The target was a MarR family winged helix-turn-helix transcriptional regulator from Duodenibacillus.

Target sequence: MRTNKHTPSPAQELPRKIARLHALTRARIEALLAQHGITDIEPCHGDIFTVLFAEKSLPLTELAAKTHRCKSTVSVMVGRLVKAGWLQKTADPEDARRITVALTEKGRKIEGIFEAVSEALIKDLSAGFTEEELRVFEGLMDRMSGNFS

Starting minibinder: MTYADVLAIFDYGLAESGMSPEEKERKRGTFVDLVALAMRRQGVGDDINAEVSEENLKELMKQMFFLLIFHD

Predicted starting complex, target first:
């Protein structure tokens, strides 16, 4: 219960409330992923999956280019994801020394899980608000962010 | 909604993130490539002012979400 002497103003509470909402959102995403058994994918692997969802398969060199990372870094990441069963490597039919990276059947199922997580998060964040309230909130966040430009 | 609008939305989300400048640059590069892919599949060439199809908009918003939540 708040008292007159020590109740912070709304402005004084903003940093704490922003940090708390961010932490709650991250925790919710982690919990949803864990419910689907996604525990051996690190955050730095997300770009690899996002590109492969769109392209289905790519030579290792192209995957490195499209994730904007050096080939050696991507090779290590892909190696770990192959060992975990998310990705597979195959030799290029036209050049056996060129390695193509693709999602396994297990890896392809992650896309649906990520979609479900996105939908659940949007639903949770918007619960109890009208579209107009969300529009006002978005505008206030934009103005607040603009103060740091 | 145009492809330019989608890029602007992503740039806004990226600016709001807690990522390092280096990671933001990589993420932006990746998303630009995904937008280009969507534009080619829609047959609009390099016209960033072309309207995004409903199908491609759904995919790009999903890809944006994935890129913004999974970072170092």
């Amino acid at each position: 219960m708040r008292t007159n002497k020590h109740t912070p103003s709304p402005a004084q509470e903003l940093p704490r409330k922003i940090a708390r909402l961010h932490a709650l959102t991250r925790a919710r995403i982690e919990a949803l992923l864990a419910q689907h058994g996604i525990t051996d994918i690190e955050p730095c692997h997300g770009d690899i999956f996002t590109v492969l969802f769109a392209e289905k398969s790519l030579p290792l060199t192209e995957l490195a280019a499209k994730t904007h990372r050096c080939k050696s870094t991507v090779s290590v990441m892909v190696g770990r994801l192959v060992k975990a069963g998310w990705l597979q490597k195959t030799a290029d039919p036209e050049d056996a020394r060129r390695i193509t990276v693709a999602l396994t059947e297990k890896g392809r199922k992650i896309e649906g899980i990520f979609e479900a997580v996105s939908e659940a998060l949007i639903k949770d964040l918007s619960a109890g608000f009208t579209e107009e309230e969300l529009r006002v909130f978005e505008g206030l966040m934009d103005r607040m962010s603009g103060n740091f430009s | 909604m145009t492809y330019a609008d989608v890029l602007a939305i992503f740039d806004y989300g990226l600016a709001e993130s807690g990522m390092s400048p280096e990671e933001k640059e990589r993420k932006r590069g990746t998303f630009v490539d995904l937008v280009a892919l969507a534009m080619r599949r829609q047959g609009v060439g390099d016209d960033i002012n072309a309207e995004v199809s409903e199908e491609n908009l759904k995919e790009l918003m999903k890809q944006m979400f994935f890129l913004l939540i999974f970072h170092d």

All structures and binding changes came from a prediction model, with nothing measured in the lab.

The first variant of the starting template put glutamine in place of Asp33, phenylalanine in place of Leu37 and glutamate in place of Gln63. Respectively, the old residues hydrogen-bonded to target His68, lay against Ala54 and Glu55, and touched Thr50. The predicted loss was large. The model could not place the binder reliably, and no single change could be blamed.

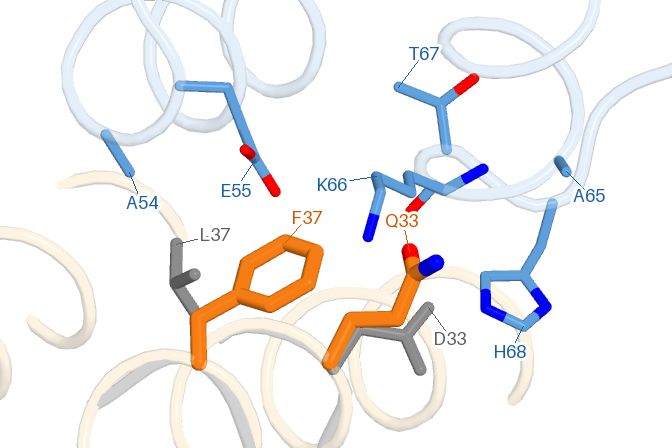
Gln33 and Phe37 near target Ala54, Glu55 and His68, with old side chains gray, new ones orange and target residues blue. Throughout, dashed lines are the polar contacts of just the one model drawn; the text counts only contacts that most of the models share.

Next came arginine in place of Phe66, which rested on target Thr50, Phe53 and Phe114. This scored below the template. Arginine kept both aromatic neighbors and paired with target Glu111, but binder Lys62 lost its own bridge to that glutamate. Probably a well-suited ring had been given up merely to exchange salt bridges.

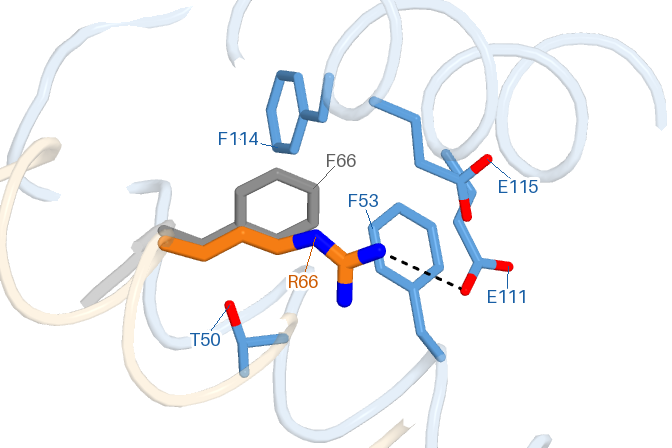
Arginine in place of Phe66, beside target Phe53, Glu111 and Phe114.

Isoleucine went in place of Phe70, a tail residue lying against target Leu33 and Phe114. By the model, binding became less likely. Isoleucine touched target Pro43 and Phe114 but not Leu33, suggesting that this hydrophobic site needed the ring's reach.

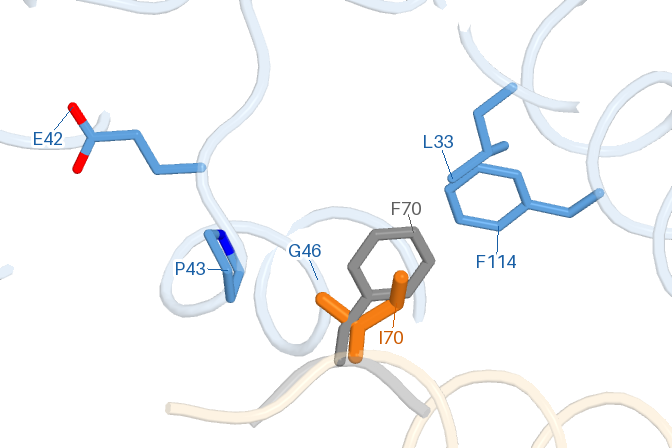
Isoleucine in place of Phe70, among target Leu33, Pro43 and Phe114.

Glycine in place of Leu37, the second helix's contact with target Ala54 and Glu55, gave a predicted loss. That packing vanished, as did the hydrogen bond from binder Arg41 to the target's Ala54 backbone. Glycine may also have loosened the helix.

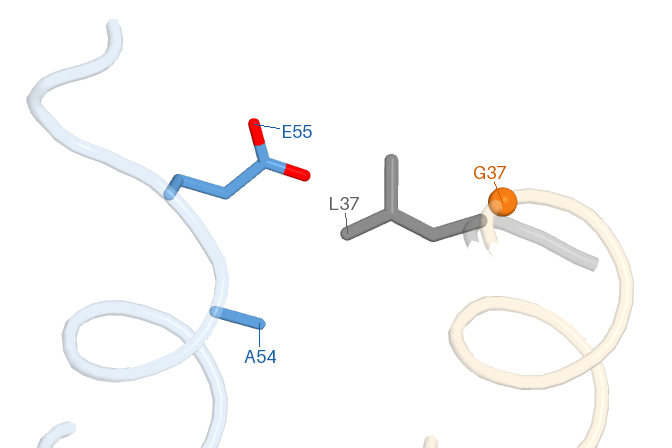
Glycine in place of Leu37, opposite target Ala54 and Glu55.

The binder's last residue touched target Cys44 and formed a salt bridge with Arg69. With alanine in place of this Asp72, the variant scored below the template. The Cys44 contact survived, pointing to the missing charge as the cost.

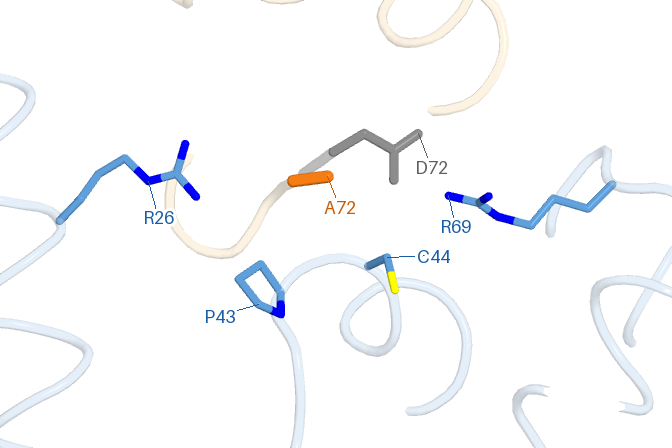
Alanine in place of Asp72, near target Cys44 and Arg69.

Another variant combined lysine in place of Arg26 with methionines in place of Ile69 and Phe70. The arginine had lain against target His68 and Arg69, the isoleucine against Ile29, and the ring against Leu33 and Phe114. It scored far below the template, without a dependable binding mode. Flexible methionines may have anchored the tail poorly, though their effect was not isolated.

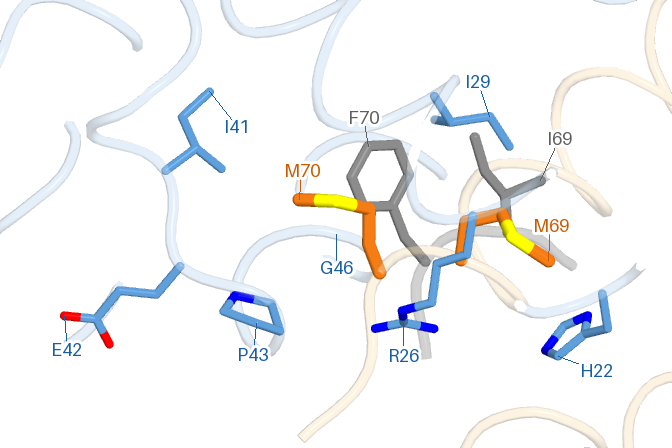
Methionines in place of Ile69 and Phe70, near target Ile29 and Pro43.

Asparagine was tried in place of Thr30, which hydrogen-bonded to the backbone of target Lys66. This alone brought a large predicted loss and left the binder's position uncertain. Although also polar, asparagine probably could not match the geometry of threonine's short hydroxyl group.

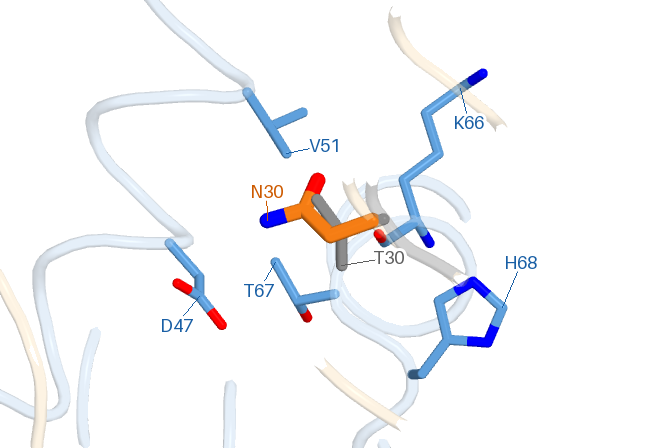
Asparagine in place of Thr30, near target Lys66, Thr67 and His68.

Threonine in place of Leu37, arginine in place of Leu67 and phenylalanine in place of His71 came together. On the target, the first leucine had covered Ala54 and Glu55, the second Asp47 and Thr50, while the histidine grazed Arg26 and Pro43. The model found binding far less likely and offered no convincing complex. Losing two hydrophobic contacts at once was a plausible cause.

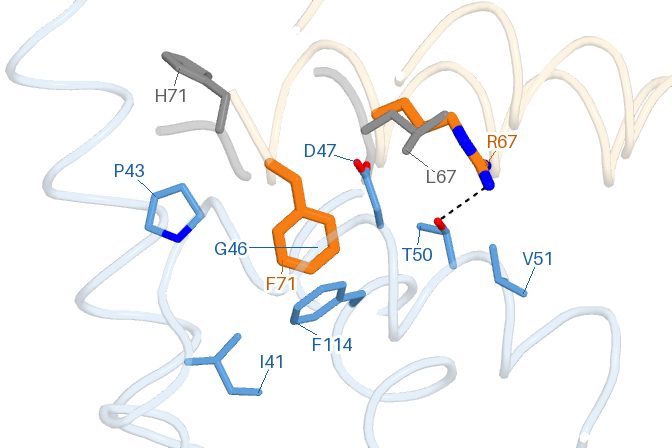
Binder Arg67 and Phe71, with target Pro43, Asp47 and Thr50.

Then came tyrosine in place of Arg26, phenylalanine in place of Glu59 and alanine in place of Phe65. The arginine had touched target His68 and Arg69, the glutamate sat near the like-charged Glu111, and the ring lay on Ser118 and Leu121. A large predicted loss followed, with a complex too uncertain to show which change mattered.

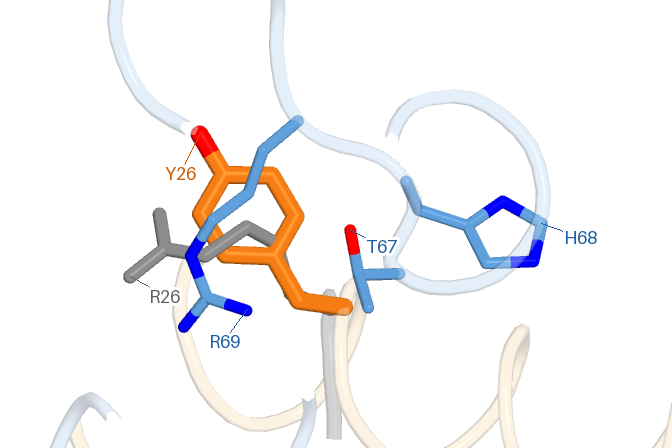
Tyrosine in place of binder Arg26, beside target His68 and Arg69.

The next variant had proline in place of Tyr12, arginine in place of Glu59 and methionine in place of Phe65. The tyrosine had leaned on target Asp142, while the other two again faced Glu111 and the Ser118 and Leu121 patch. It scored above the template and replaced it. Pro12 and Arg59 made no lasting contacts, and Met65 kept target Ser118. Binder Phe66 now also reached target Glu111 and Glu115, and binder Ile69 reached Ser118. Relieved repulsion and a reseated third helix might explain the gain, but the three changes could not be separated.

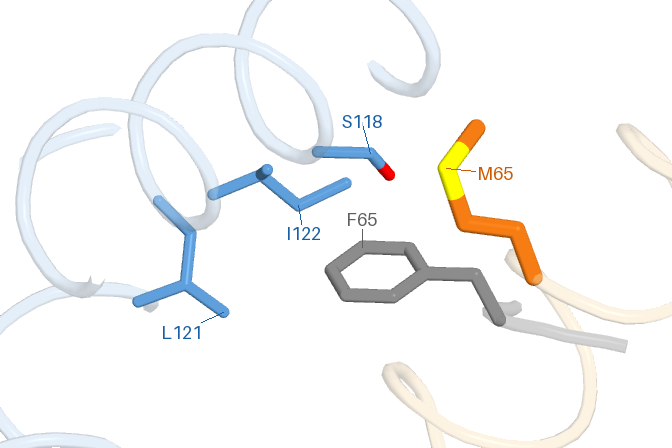
Methionine in place of Phe65, near target Ser118, Leu121 and Ile122.

On this template, aspartate went in place of Gln63, isoleucine in place of Leu67 and valine in place of Phe70. The first two had shared target Thr50, with the leucine also on Asp47, and the ring sat among Ile29, Leu33, Phe114 and Val117. The variant scored far below the template and had no trustworthy placement. Valine may have underfilled the pocket, and target Asp47 may have repelled the added acid.

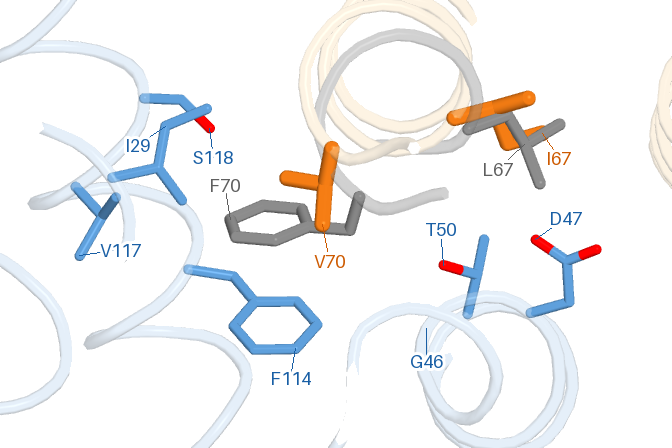
Binder Ile67 and Val70, near target Ile29, Thr50 and Phe114.

Leucine in place of Asp72, which now touched target Cys44 and hydrogen-bonded to its backbone, produced a large predicted loss. Leucine lay on target Ile29 instead, its backbone bonding to target Arg26, and binder Met65 and Ile69 both left target Ser118. A greasy terminus apparently pulled the interface out of register.

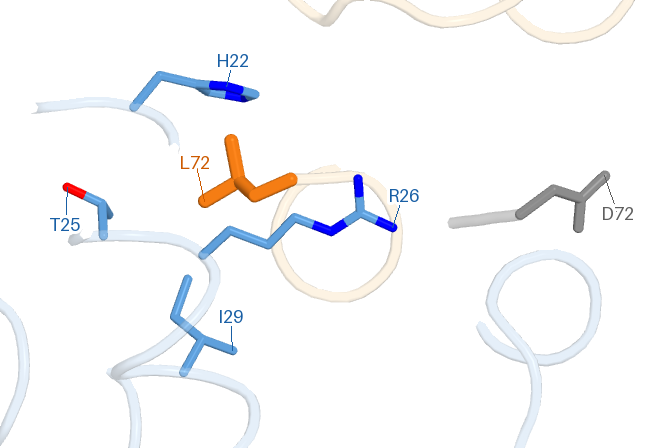
Leucine in place of Asp72, near target Arg26 and Ile29.

Glutamine was put in place of Glu16, a first-helix acid close to target Asp142. By the model, this variant was more likely to bind, and it became the template. Gln16 hydrogen-bonded to Asp142, so a neutral amide of similar size seemed to have turned repulsion into attraction.

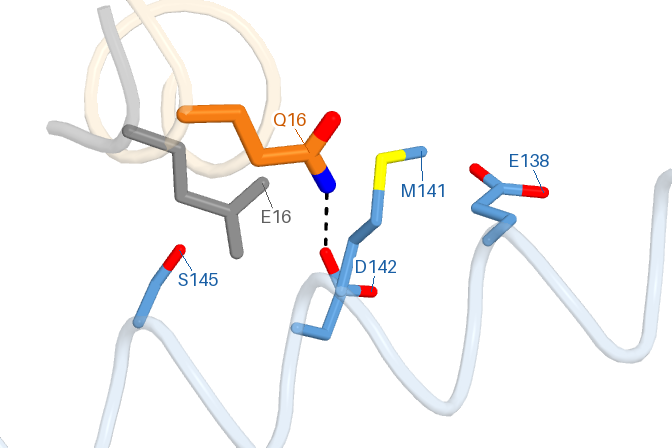
Glutamine in place of Glu16, beside target Asp142 and Ser145.

With leucine in place of Thr30, still the partner of the target's Lys66 backbone, there was a predicted loss. Leucine nestled against target Asp47, Val51 and Thr67, and binder Arg26 gained a salt bridge to Asp47. These additions apparently did not repay the loss of the hydroxyl's hydrogen bond.

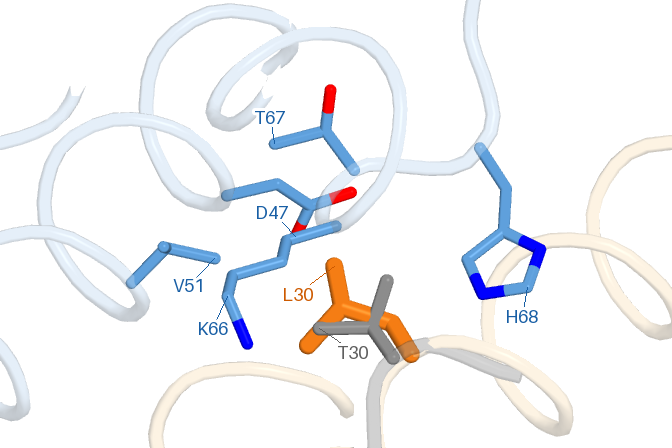
Leucine in place of Thr30, among target Asp47, Val51 and Thr67.

Phenylalanine went in place of Leu67, which sat against target Asp47 and Thr50. It scored far below the template, and the model settled on no clear arrangement. The ring was perhaps too bulky for that spot.

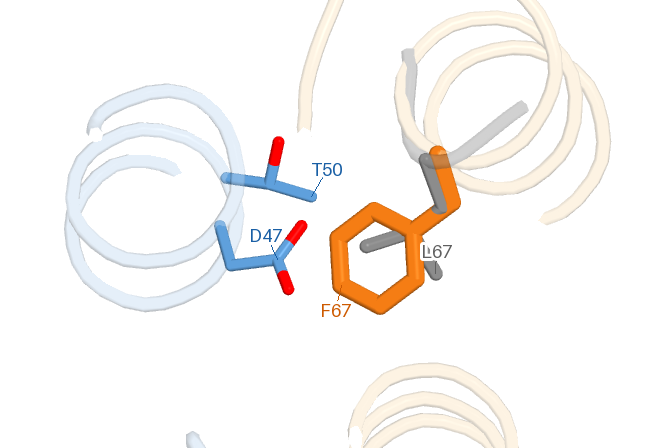
Phenylalanine in place of Leu67, opposite target Asp47 and Thr50.

Phenylalanine was also tried in place of Lys62, which bridged target Glu111 and Glu115. The predicted loss was large. The ring still touched Glu115, but both salt bridges were gone, and binder Phe66 slipped off those acids while gaining target Phe49. This acidic patch seemed to need a positive partner.

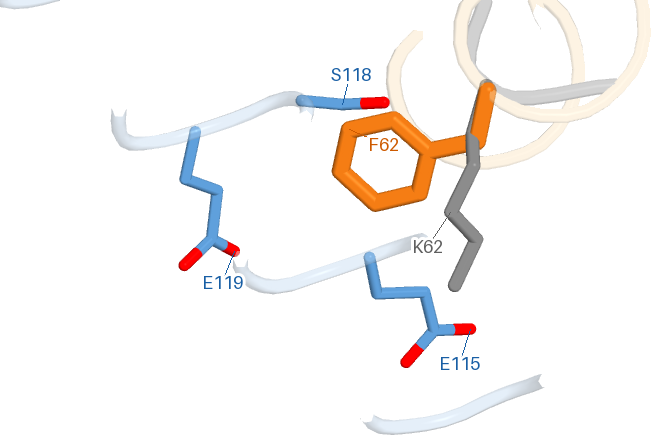
Phenylalanine in place of Lys62, near target Glu115, Ser118 and Glu119.

Leucine in place of Gly13, which had no persistent target contact, gave a predicted gain and entered the template. Leucine made no steady contact either, and binder Gln16 lost its bond to target Asp142, so the contacts did not explain the result. Leucine's greater helix propensity may have steadied the first helix.

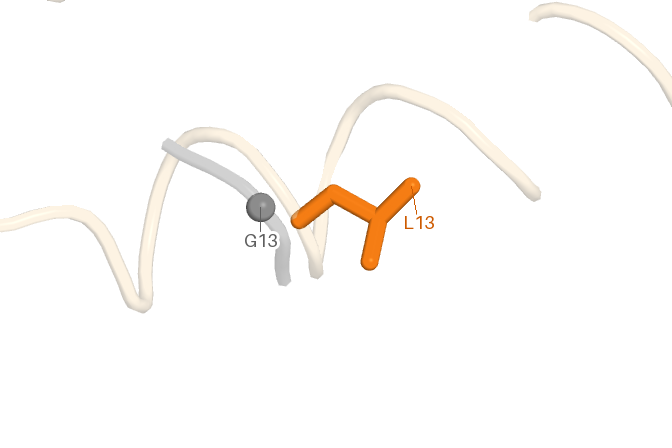
Leucine in place of Gly13, with no target residue near enough to draw.

Threonine in place of Leu34 was combined with tyrosine in place of Phe66 and leucine in place of Phe70. Leu34 had only brushed target Thr50 and Ala54, whereas the rings filled the sites around target Phe53, Phe114 and Ile29. By the model, binding was far less likely, and no reliable complex emerged. Disturbing both aromatic anchors was a possible reason, though threonine could also have weakened the fold.

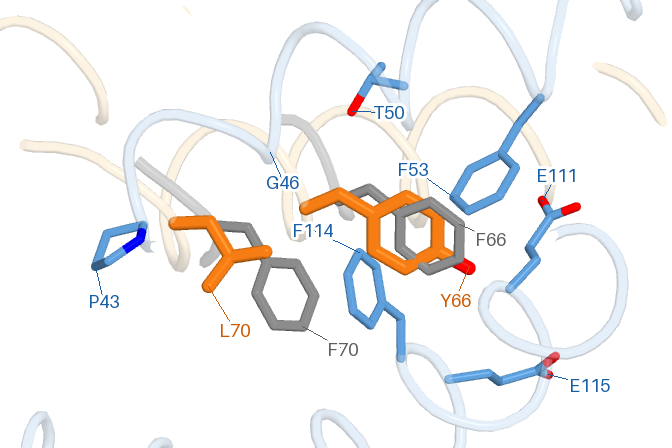
Binder Tyr66 and Leu70, near target Pro43, Phe53 and Phe114.

The best design therefore carried Pro12, Leu13, Gln16, Arg59 and Met65. It scored far above the start, with a confidently predicted interface.

Final sequence: MTYADVLAIFDPLLAQSGMSPEEKERKRGTFVDLVALAMRRQGVGDDINAEVSEENLKRLMKQMMFLLIFHD

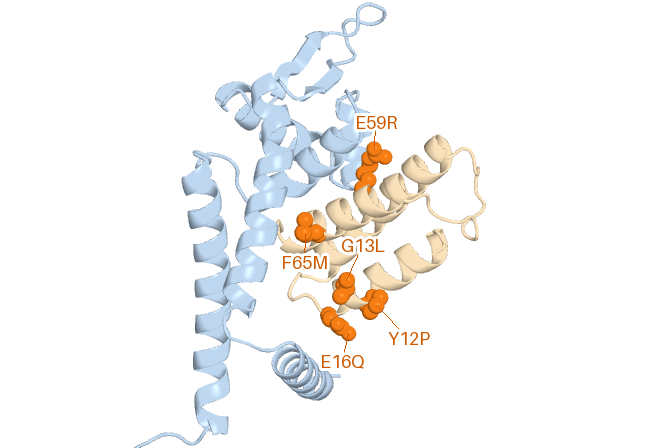
The final complex, with the target pale blue, the binder pale orange and changed side chains as orange spheres.

Overall, the predictions favored phenylalanines at binder positions 66 and 70, sharing target Phe114, supported by leucines at 37 and 67 against target Ala54 and Thr50. Around this core they favored specific polar partners: Thr30 for the target's Lys66 backbone, Lys62 for its Glu111 and Glu115, and Asp72 near its Cys44 and Arg69. They disfavored hydrophobic replacements for those three, extra bulk at 67 and smaller side chains at 70. The predicted gains came from variants that left these anchors alone while removing acids near target acids or replacing a helical glycine.